Researcher: The target is an XRE family transcriptional regulator from Phaeodactylibacter, possibly just one domain of it: METYPDIPSFFAEQGPEPIERFVSLNLDLSQRIYTLLQERSWSESDLARALSITEAEVSLRLGGTYDWRLREVVELEVVLGGALIMITE

The starting design is a 75-residue minibinder: GSEVTLEEAERIYNYLKSKPDKESQDLGDIIFYFFYKIYDRGIKNPPFLAKAMERWQEIALSILEEIEEEEEEEQ

Predicted complex (target, then binder):
Amino acid sequence: METYPDIPSFFAEQGPEPIERFVSLNLDLSQRIYTLLQERSWSESDLARALSITEAEVSLRLGGTYDWRLREVVELEVVLGGALIMITE
Amino acid sequence: GSEVTLEEAERIYNYLKSKPDKESQDLGDIIFYFFYKIYDRGIKNPPFLAKAMERWQEIALSILEEIEEEEEEEQ
Repeated sequence: METYPDIPSFFAEQGPEPIERFVSLNLDLSQRIYTLLQERSWSESDLARALSITEAEVSLRLGGTYDWRLREVVELEVVLGGALIMITE
Repeated sequence: GSEVTLEEAERIYNYLKSKPDKESQDLGDIIFYFFYKIYDRGIKNPPFLAKAMERWQEIALSILEEIEEEEEEEQ
């Protein structure tokens, strides 16, 4: 296997683990949310107001390790007017 | 700003994995893989992830402070 020199050897690519998939999906979700915010010309403050939560909570959720509840994700889809999750066949 | 180095990420990882509870061990895997994945995507702090990197750096530094406090308590 070919890896970058600055990657610890114990982190060799393997098949997906639940945690690896969780982190990757969380990063993809945050990226998608920021794209939708940019399309609406919204700040994180605007999102916080729309969700009736604090800016600090928005920042925490978008930080990449938040364990999103499904209801929170679908609320974002409604508020932002765009799809965030999809079930494949 | 302050960046979490690979050495610091490894120190945090080893600390969390040394804990007996699964929640701390899972957190270690999450933090390390998050830091690694941001780096591995080959993009040097893309604008949409800049805030996420800063948040992780704040969390990582908080854990490093916890490590120092525990080491002092065991002196």

How does it sit?

Modeller: The structures, and whether a mutation raises, lowers or preserves binding, are all computed rather than measured. Binder helix 2 lays Ile30, Phe32, Tyr33 and Phe34 across a largely hydrophobic surface that includes target Phe10, Phe11, Phe22, Val23 and Leu27. From helix 3, Phe48 rests on target Gln31 and Tyr34, Lys51 forms a salt bridge with target Glu44, and Trp56 hydrogen-bonds to the backbone of target Gly63.

Researcher: Is the K17M+Y36L+F48V variant a poorer predicted binder than the starting design?

Modeller: No, a better one, and it becomes the current lead. Leu36 trades the tyrosine's contact with target Ile7 for Phe10 and Phe11. Val48 keeps target Gln31 and Tyr34 and adds Ser30, while position 17 has no steady contact either way. The pose shifts, bringing binder Ile43, Asn45 and Pro47 onto the target. Smaller side chains may allow closer seating, but no single mutation can take the credit.

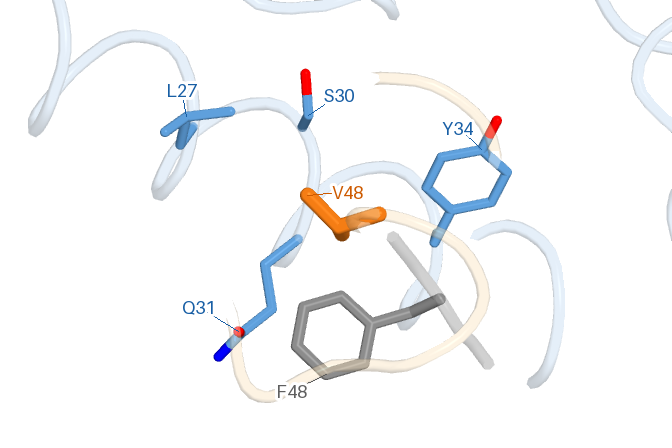
F48V beside target Leu27, Ser30, Gln31 and Tyr34, with the old side chain gray, the new one orange and target residues blue. Only one of the repeated predictions is pictured each time, with dashes for its possible hydrogen bonds; the text follows the consensus of the predictions, so the two can differ.

Researcher: Would F34Y+L36K+E54L help or hurt the interaction?

Modeller: Hurt, the prediction says. Lys36 gives up leucine's packing on target Phe10 and Phe11, plausibly because a charged group suits that aromatic patch poorly. The binder shifts, and its new Tyr34 gains target Leu27 but loses Gly63 and Thr65. Position 54, in helix 3, has little contact before or after.

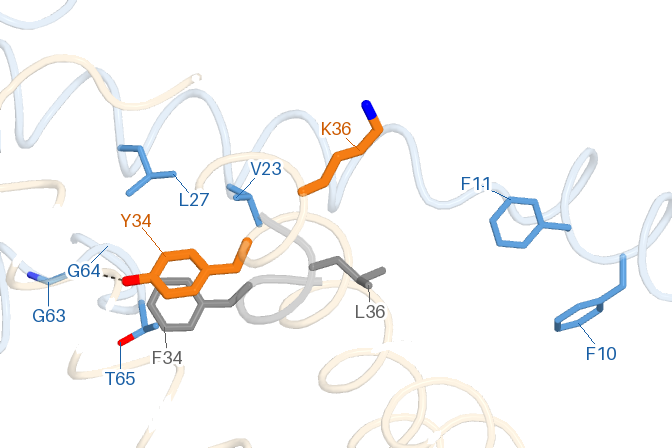
F34Y and L36K with target Phe10, Phe11, Val23 and Leu27.

Researcher: Describe the change in predicted affinity from D40E.

Modeller: It falls. Asp40, in helix 2, lies against target Phe11, and with glutamate the binder has no reliable placement. The charge is unchanged, so the extra length may be awkward, but the contacts don't settle why.

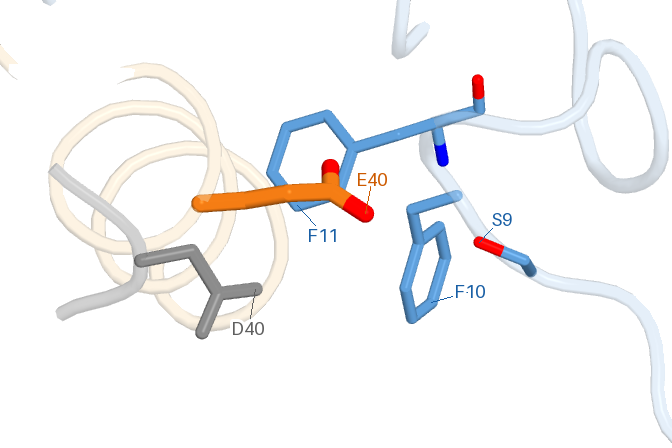
D40E, laid onto the earlier design's pose, near target Ser9, Phe10 and Phe11.

Researcher: Any binding penalty from F32Y+D40E+A52K+R55V?

Modeller: Yes, a large predicted penalty, and the pose is uncertain. In the current lead, Phe32 touches target Phe10, Ala52 grazes target Leu27 and Gly63, and Arg55 lies along target Leu60 and Gly63, hydrogen-bonding to Thr65. Valine cannot supply that side-chain bond, lysine may crowd position 52, and D40E is already unfavorable alone.

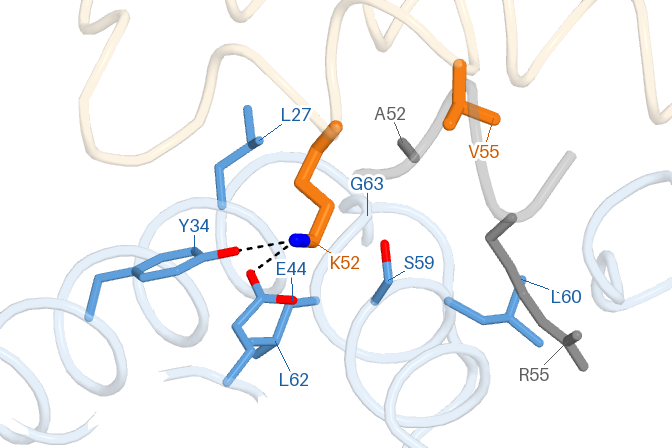
A52K and R55V with target Leu27, Leu60 and Gly63.

Researcher: Is L36V+V48S+A52R predicted to strengthen or weaken binding?

Modeller: To weaken it greatly, leaving no convincing arrangement of the complex. Valine shortens the side chain facing target Phe10 and Phe11, and serine offers less nonpolar surface to target Tyr34. Arginine puts bulk and charge where a small alanine sits near target Leu27. Any of these could contribute.

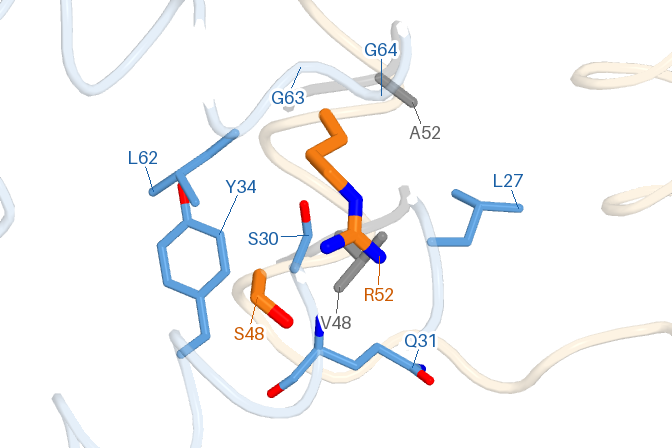
A52R and V48S with target Leu27, Ser30, Gln31 and Tyr34.

Researcher: Is F32H+Y33V+R55P a poorer binder than the current lead?

Modeller: Yes, far poorer in the prediction, with no trustworthy pose. Binder Tyr33 covers target Phe10, Glu20 and Val23 and hydrogen-bonds to Glu20, a span valine is unlikely to match. Histidine makes position 32 more polar, while proline removes the arginine's hydrogen bond and may disrupt helix 3.

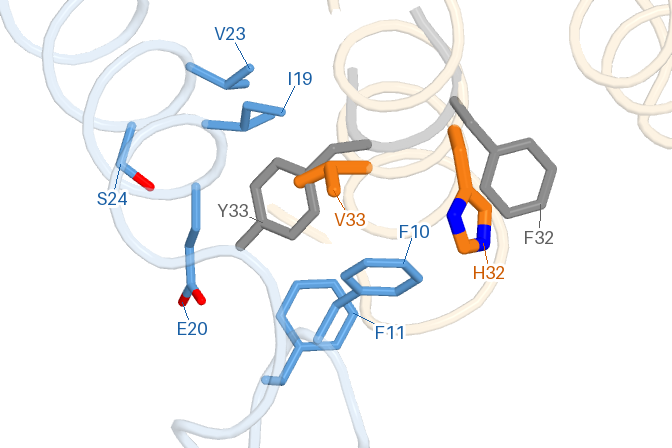
Y33V and F32H, laid onto the earlier design's pose, near target Phe10, Glu20 and Val23.

Researcher: Would F34L help or hurt?

Modeller: It is predicted to help greatly, and this design becomes the current lead. The phenylalanine touches target Val23, Gly63, Gly64 and Thr65, whereas leucine settles on Val23 and Leu27. Binder Ile30 now reaches target Thr65, and binder Tyr33 reaches target Phe11. A branched aliphatic side chain probably fits this hydrophobic spot better than a flat ring, letting its helix 2 neighbors pack too.

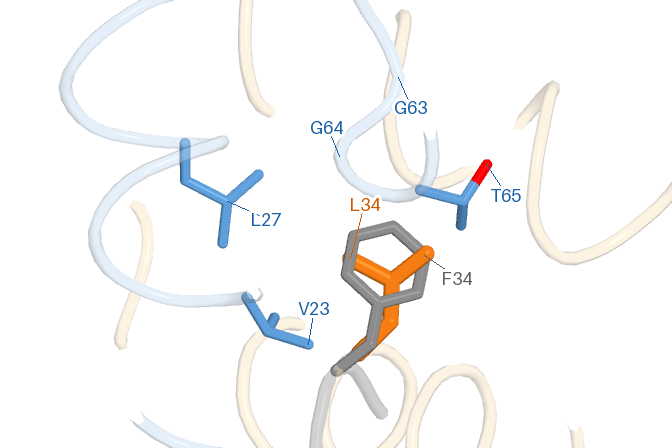
F34L among target Val23, Leu27, Gly63, Gly64 and Thr65.

Researcher: What happens to predicted affinity with Y33V+N45L+K51I+R55L?

Modeller: It falls steeply, and the binder's position becomes doubtful. Valine replaces the ring spanning target Phe11, Ile19, Glu20 and Val23, and leucine replaces the loop asparagine beside target Gln31. Lys51 bonds to target Glu44 and Ser59, and Arg55 to target Thr65. Aliphatic replacements cannot make those polar links.

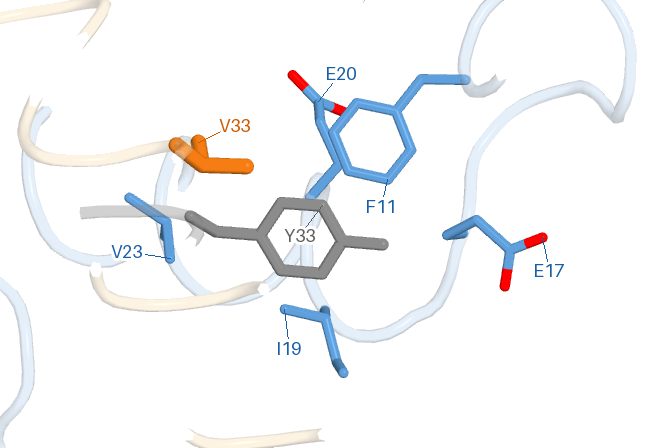
Y33V with target Phe11, Ile19, Glu20 and Val23.

Researcher: Any binding penalty from Y13F+K51R+E54Q?

Modeller: None predicted, and no bonus either, so the current lead stays. Arg51 loses lysine's packing on target Tyr34 but keeps the salt bridge to Glu44 and the hydrogen bond to Ser59, suggesting either long, positive side chain can serve. Positions 13 and 54 have no steady contact before or after.

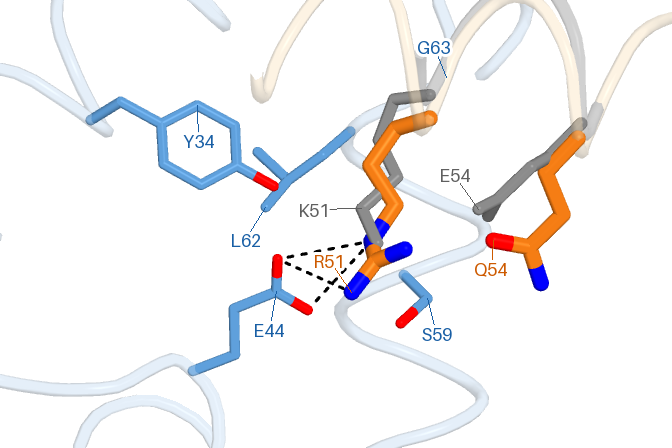
K51R and E54Q with target Tyr34, Glu44 and Ser59.

Researcher: Should K37F+D40K+K51E+R55K strengthen or weaken binding?

Modeller: It is predicted to weaken it sharply, with a shifted pose. Glu51 hydrogen-bonds to target Tyr34 but puts a negative charge beside target Glu44, probably turning attraction into repulsion. Lys55 retains only target Gly63. Phe37 packs on target Val23, Ser24 and Leu27 but lacks lysine's hydrogen bond to Ser24. Position 40 stays clear of the target.

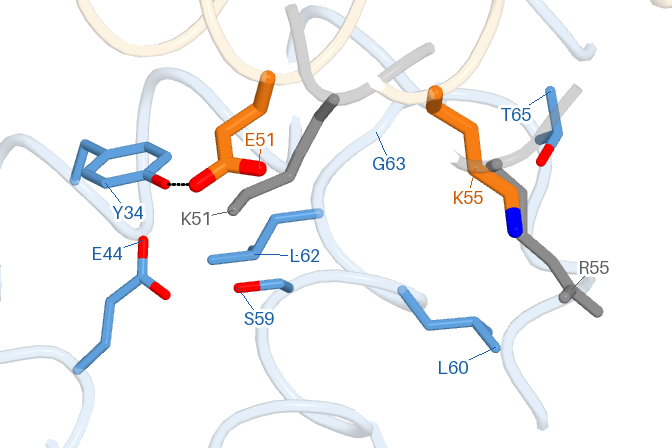
K51E and R55K with target Tyr34, Glu44, Gly63 and Thr65.

Researcher: Is K37H+D40H+V48F+K51T a poorer binder than the current lead?

Modeller: Yes, much poorer by prediction, despite new contacts. Both histidines reach target Ile7, His37 hydrogen-bonds to target Glu20 instead of Ser24, and Phe48 adds target Leu27. But Thr51 loses the bonds to target Glu44 and Ser59, and in the shifted pose Arg55 no longer bonds to target Thr65. Those losses apparently outweigh the extra packing.

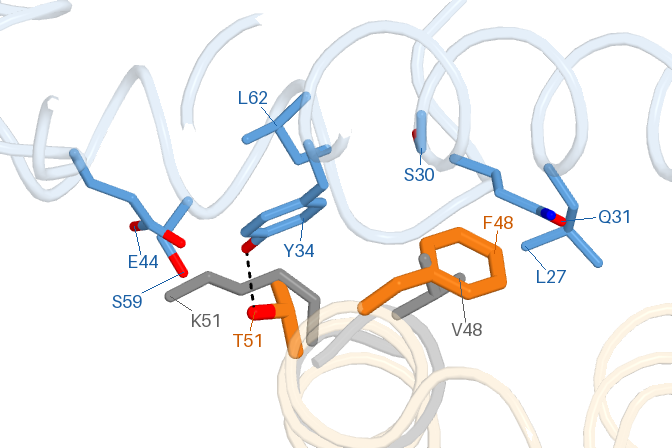
K51T and V48F with target Leu27, Tyr34, Glu44 and Ser59.

Researcher: Would Y33K+K51I+A52T help or hurt?

Modeller: A large loss is predicted, with no dependable pose. Lys33 might seem a match for target Glu20, but it replaces a ring that also covers target Phe11, Ile19 and Val23. Ile51 cannot form the salt bridge, and Thr52 adds branching near target Leu27. Their effects can't be separated.

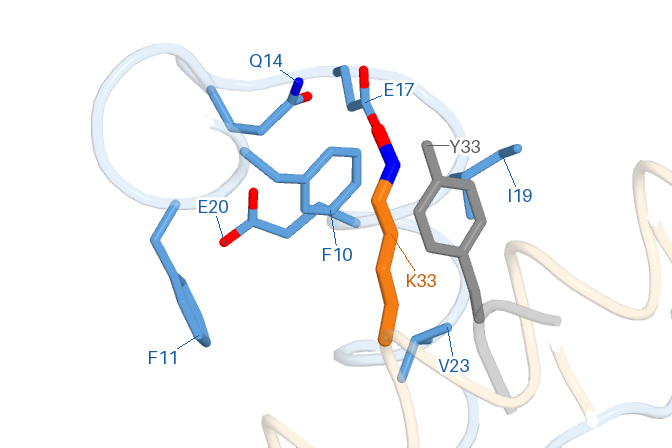
Y33K with target Phe11, Ile19, Glu20 and Val23.

Researcher: Describe the change in predicted affinity from R55K.

Modeller: It falls a long way. Arginine lies across target Leu60, Gly63 and Thr65 and hydrogen-bonds to Thr65, while lysine keeps only the Gly63 contact. Both are positive, so this helix 3 position seems to need arginine's reach and its broad, hydrogen-bonding guanidinium group.

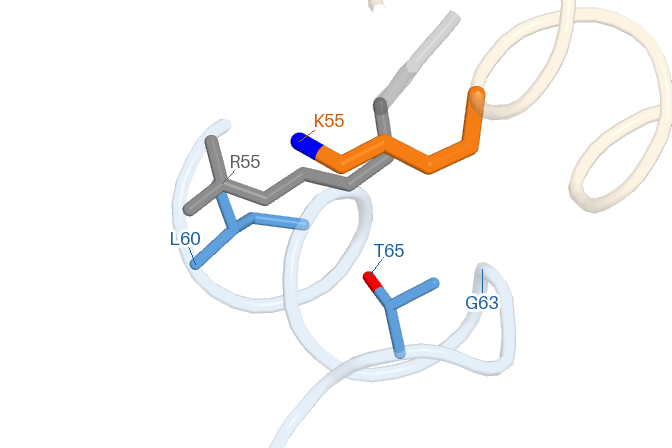
R55K beside target Leu60, Gly63 and Thr65.

Researcher: Any binding penalty from L34Y?

Modeller: Yes, a heavy one in the model. Tyrosine keeps target Leu27, reaches Gly64 and Thr65 and hydrogen-bonds to the Gly63 backbone, but leaves Val23. The pose shifts and binder Ile30 loses target Thr65. As with phenylalanine, a ring seems to fit less well than leucine, even with an added hydrogen bond.

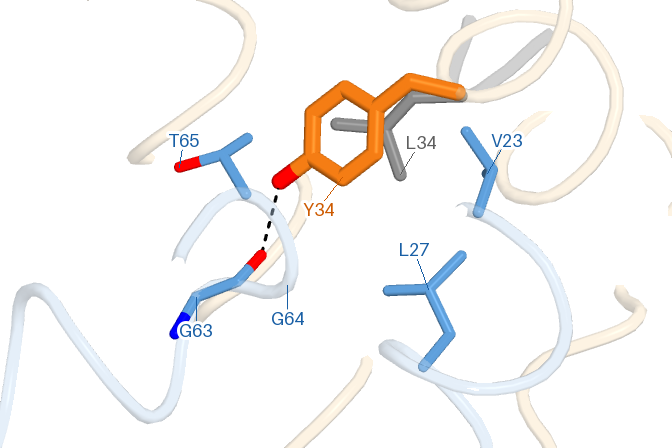
L34Y, with the old binder laid onto the new pose, among target Val23, Leu27, Gly63 and Thr65.

Researcher: Is K37R+I43V+I59A predicted to strengthen or weaken binding?

Modeller: To weaken it considerably. Arg37 stays on target Leu27 but drops the hydrogen bond to Ser24, and Val43, in the loop, comes off Leu27. Position 59 exchanges a glancing contact with target Thr65 for Tyr4. The binder shifts, its Ile30 losing target Phe22 and its Tyr33 losing target Phe11, so the cost may be spread along helix 2.

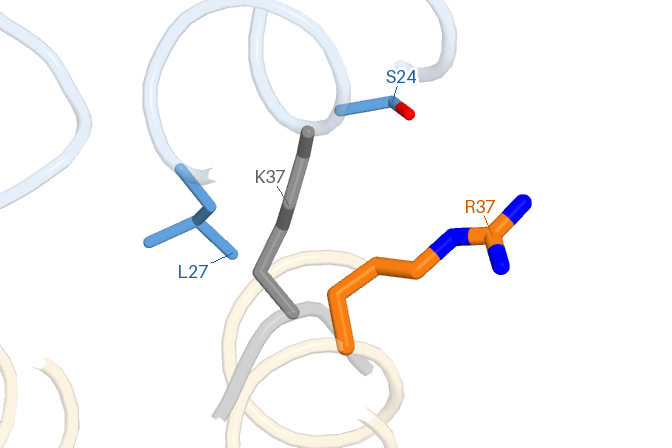
K37R, with the old binder laid onto the new pose, beside target Ser24 and Leu27.

Researcher: Is G42Q+I43V+P47D+E54Q a poorer binder than the current lead?

Modeller: No, it is predicted to be better, and becomes the current lead. Asp47 rests on target Tyr34 as the proline does, Val43 only brushes target Leu27, and neither glutamine has a steady contact. Binder Asp29 gains target Pro16. These contacts don't really explain the gain, though they suggest isoleucine is dispensable at 43.

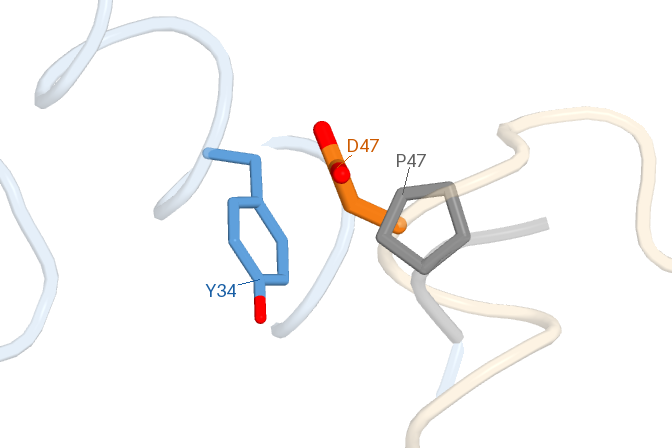
P47D beside target Tyr34.

Researcher: Would L6V+F32R+A52V help or hurt?

Modeller: Hurt, and the predicted loss is large. Val6, in helix 1, meets target Pro8 rather than grazing Tyr4. Arg32 keeps target Phe11 and hydrogen-bonds to the backbone of Phe10 and Glu13, but brings charge to an aromatic patch. Val52 presses on target Gly63, and Arg55 loses its packing on target Thr65. Crowding near that arginine could contribute.

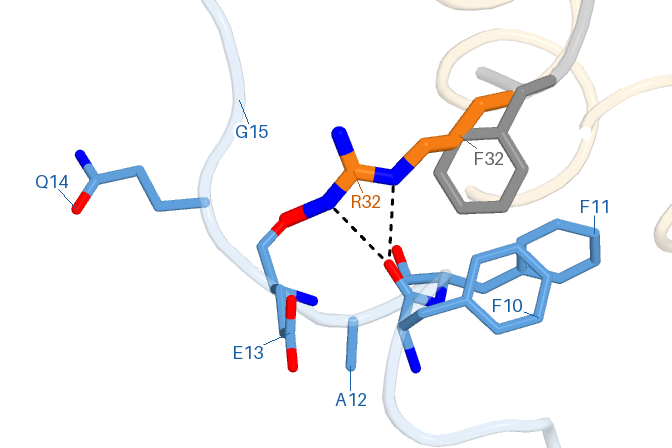
F32R with target Phe10, Phe11 and Glu13.

Researcher: Which design comes out best overall?

Modeller: The one carrying K17M+Y36L+F48V, F34L and G42Q+I43V+P47D+E54Q. It has a confidently modelled interface and is predicted to bind far better than the start: GSEVTLEEAERIYNYLMSKPDKESQDLGDIIFYLFLKIYDRQVKNPDVLAKAMQRWQEIALSILEEIEEEEEEEQ

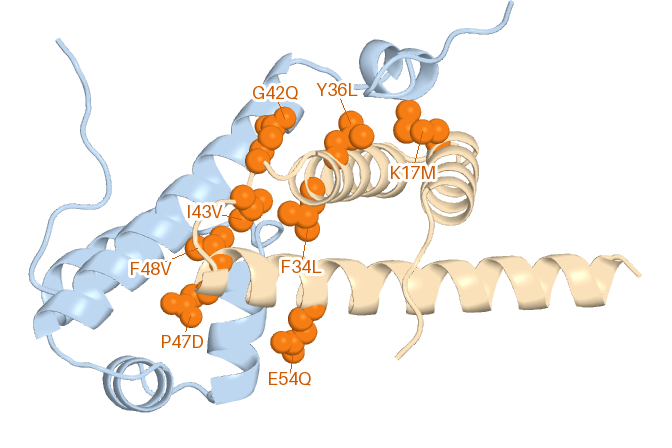
The whole final complex, with the target pale blue, the binder pale orange and side chains that differ from the start as orange spheres.

Researcher: What does this target want from a binder?

Modeller: The predictions favor a hydrophobic helix 2 with polar anchors on helix 3. Single mutations give the clearest evidence: leucine rather than an aromatic ring at binder position 34, against target Val23 and Leu27, and arginine rather than lysine at 55, reaching target Thr65. Aspartate also beats glutamate at 40, for unclear reasons.

The rest is less certain, resting on contacts and combined mutations. Binder position 51 appears to need lysine or arginine for target Glu44 and Ser59. Binder Ile30, Phe32, Tyr33 and Leu36 cover the target's nonpolar surface, including Ile7, Phe11, Ile19, Phe22 and Val23. Lys37 supplies a hydrogen bond to target Ser24, and a compact Val48 suits target Ser30, Gln31 and Tyr34.

The predictions argue against removing the ring at 33, putting charge at 32 or 36, placing an acid beside target Glu44, or enlarging Ala52. Extra contacts count for little when they come at the expense of these anchors.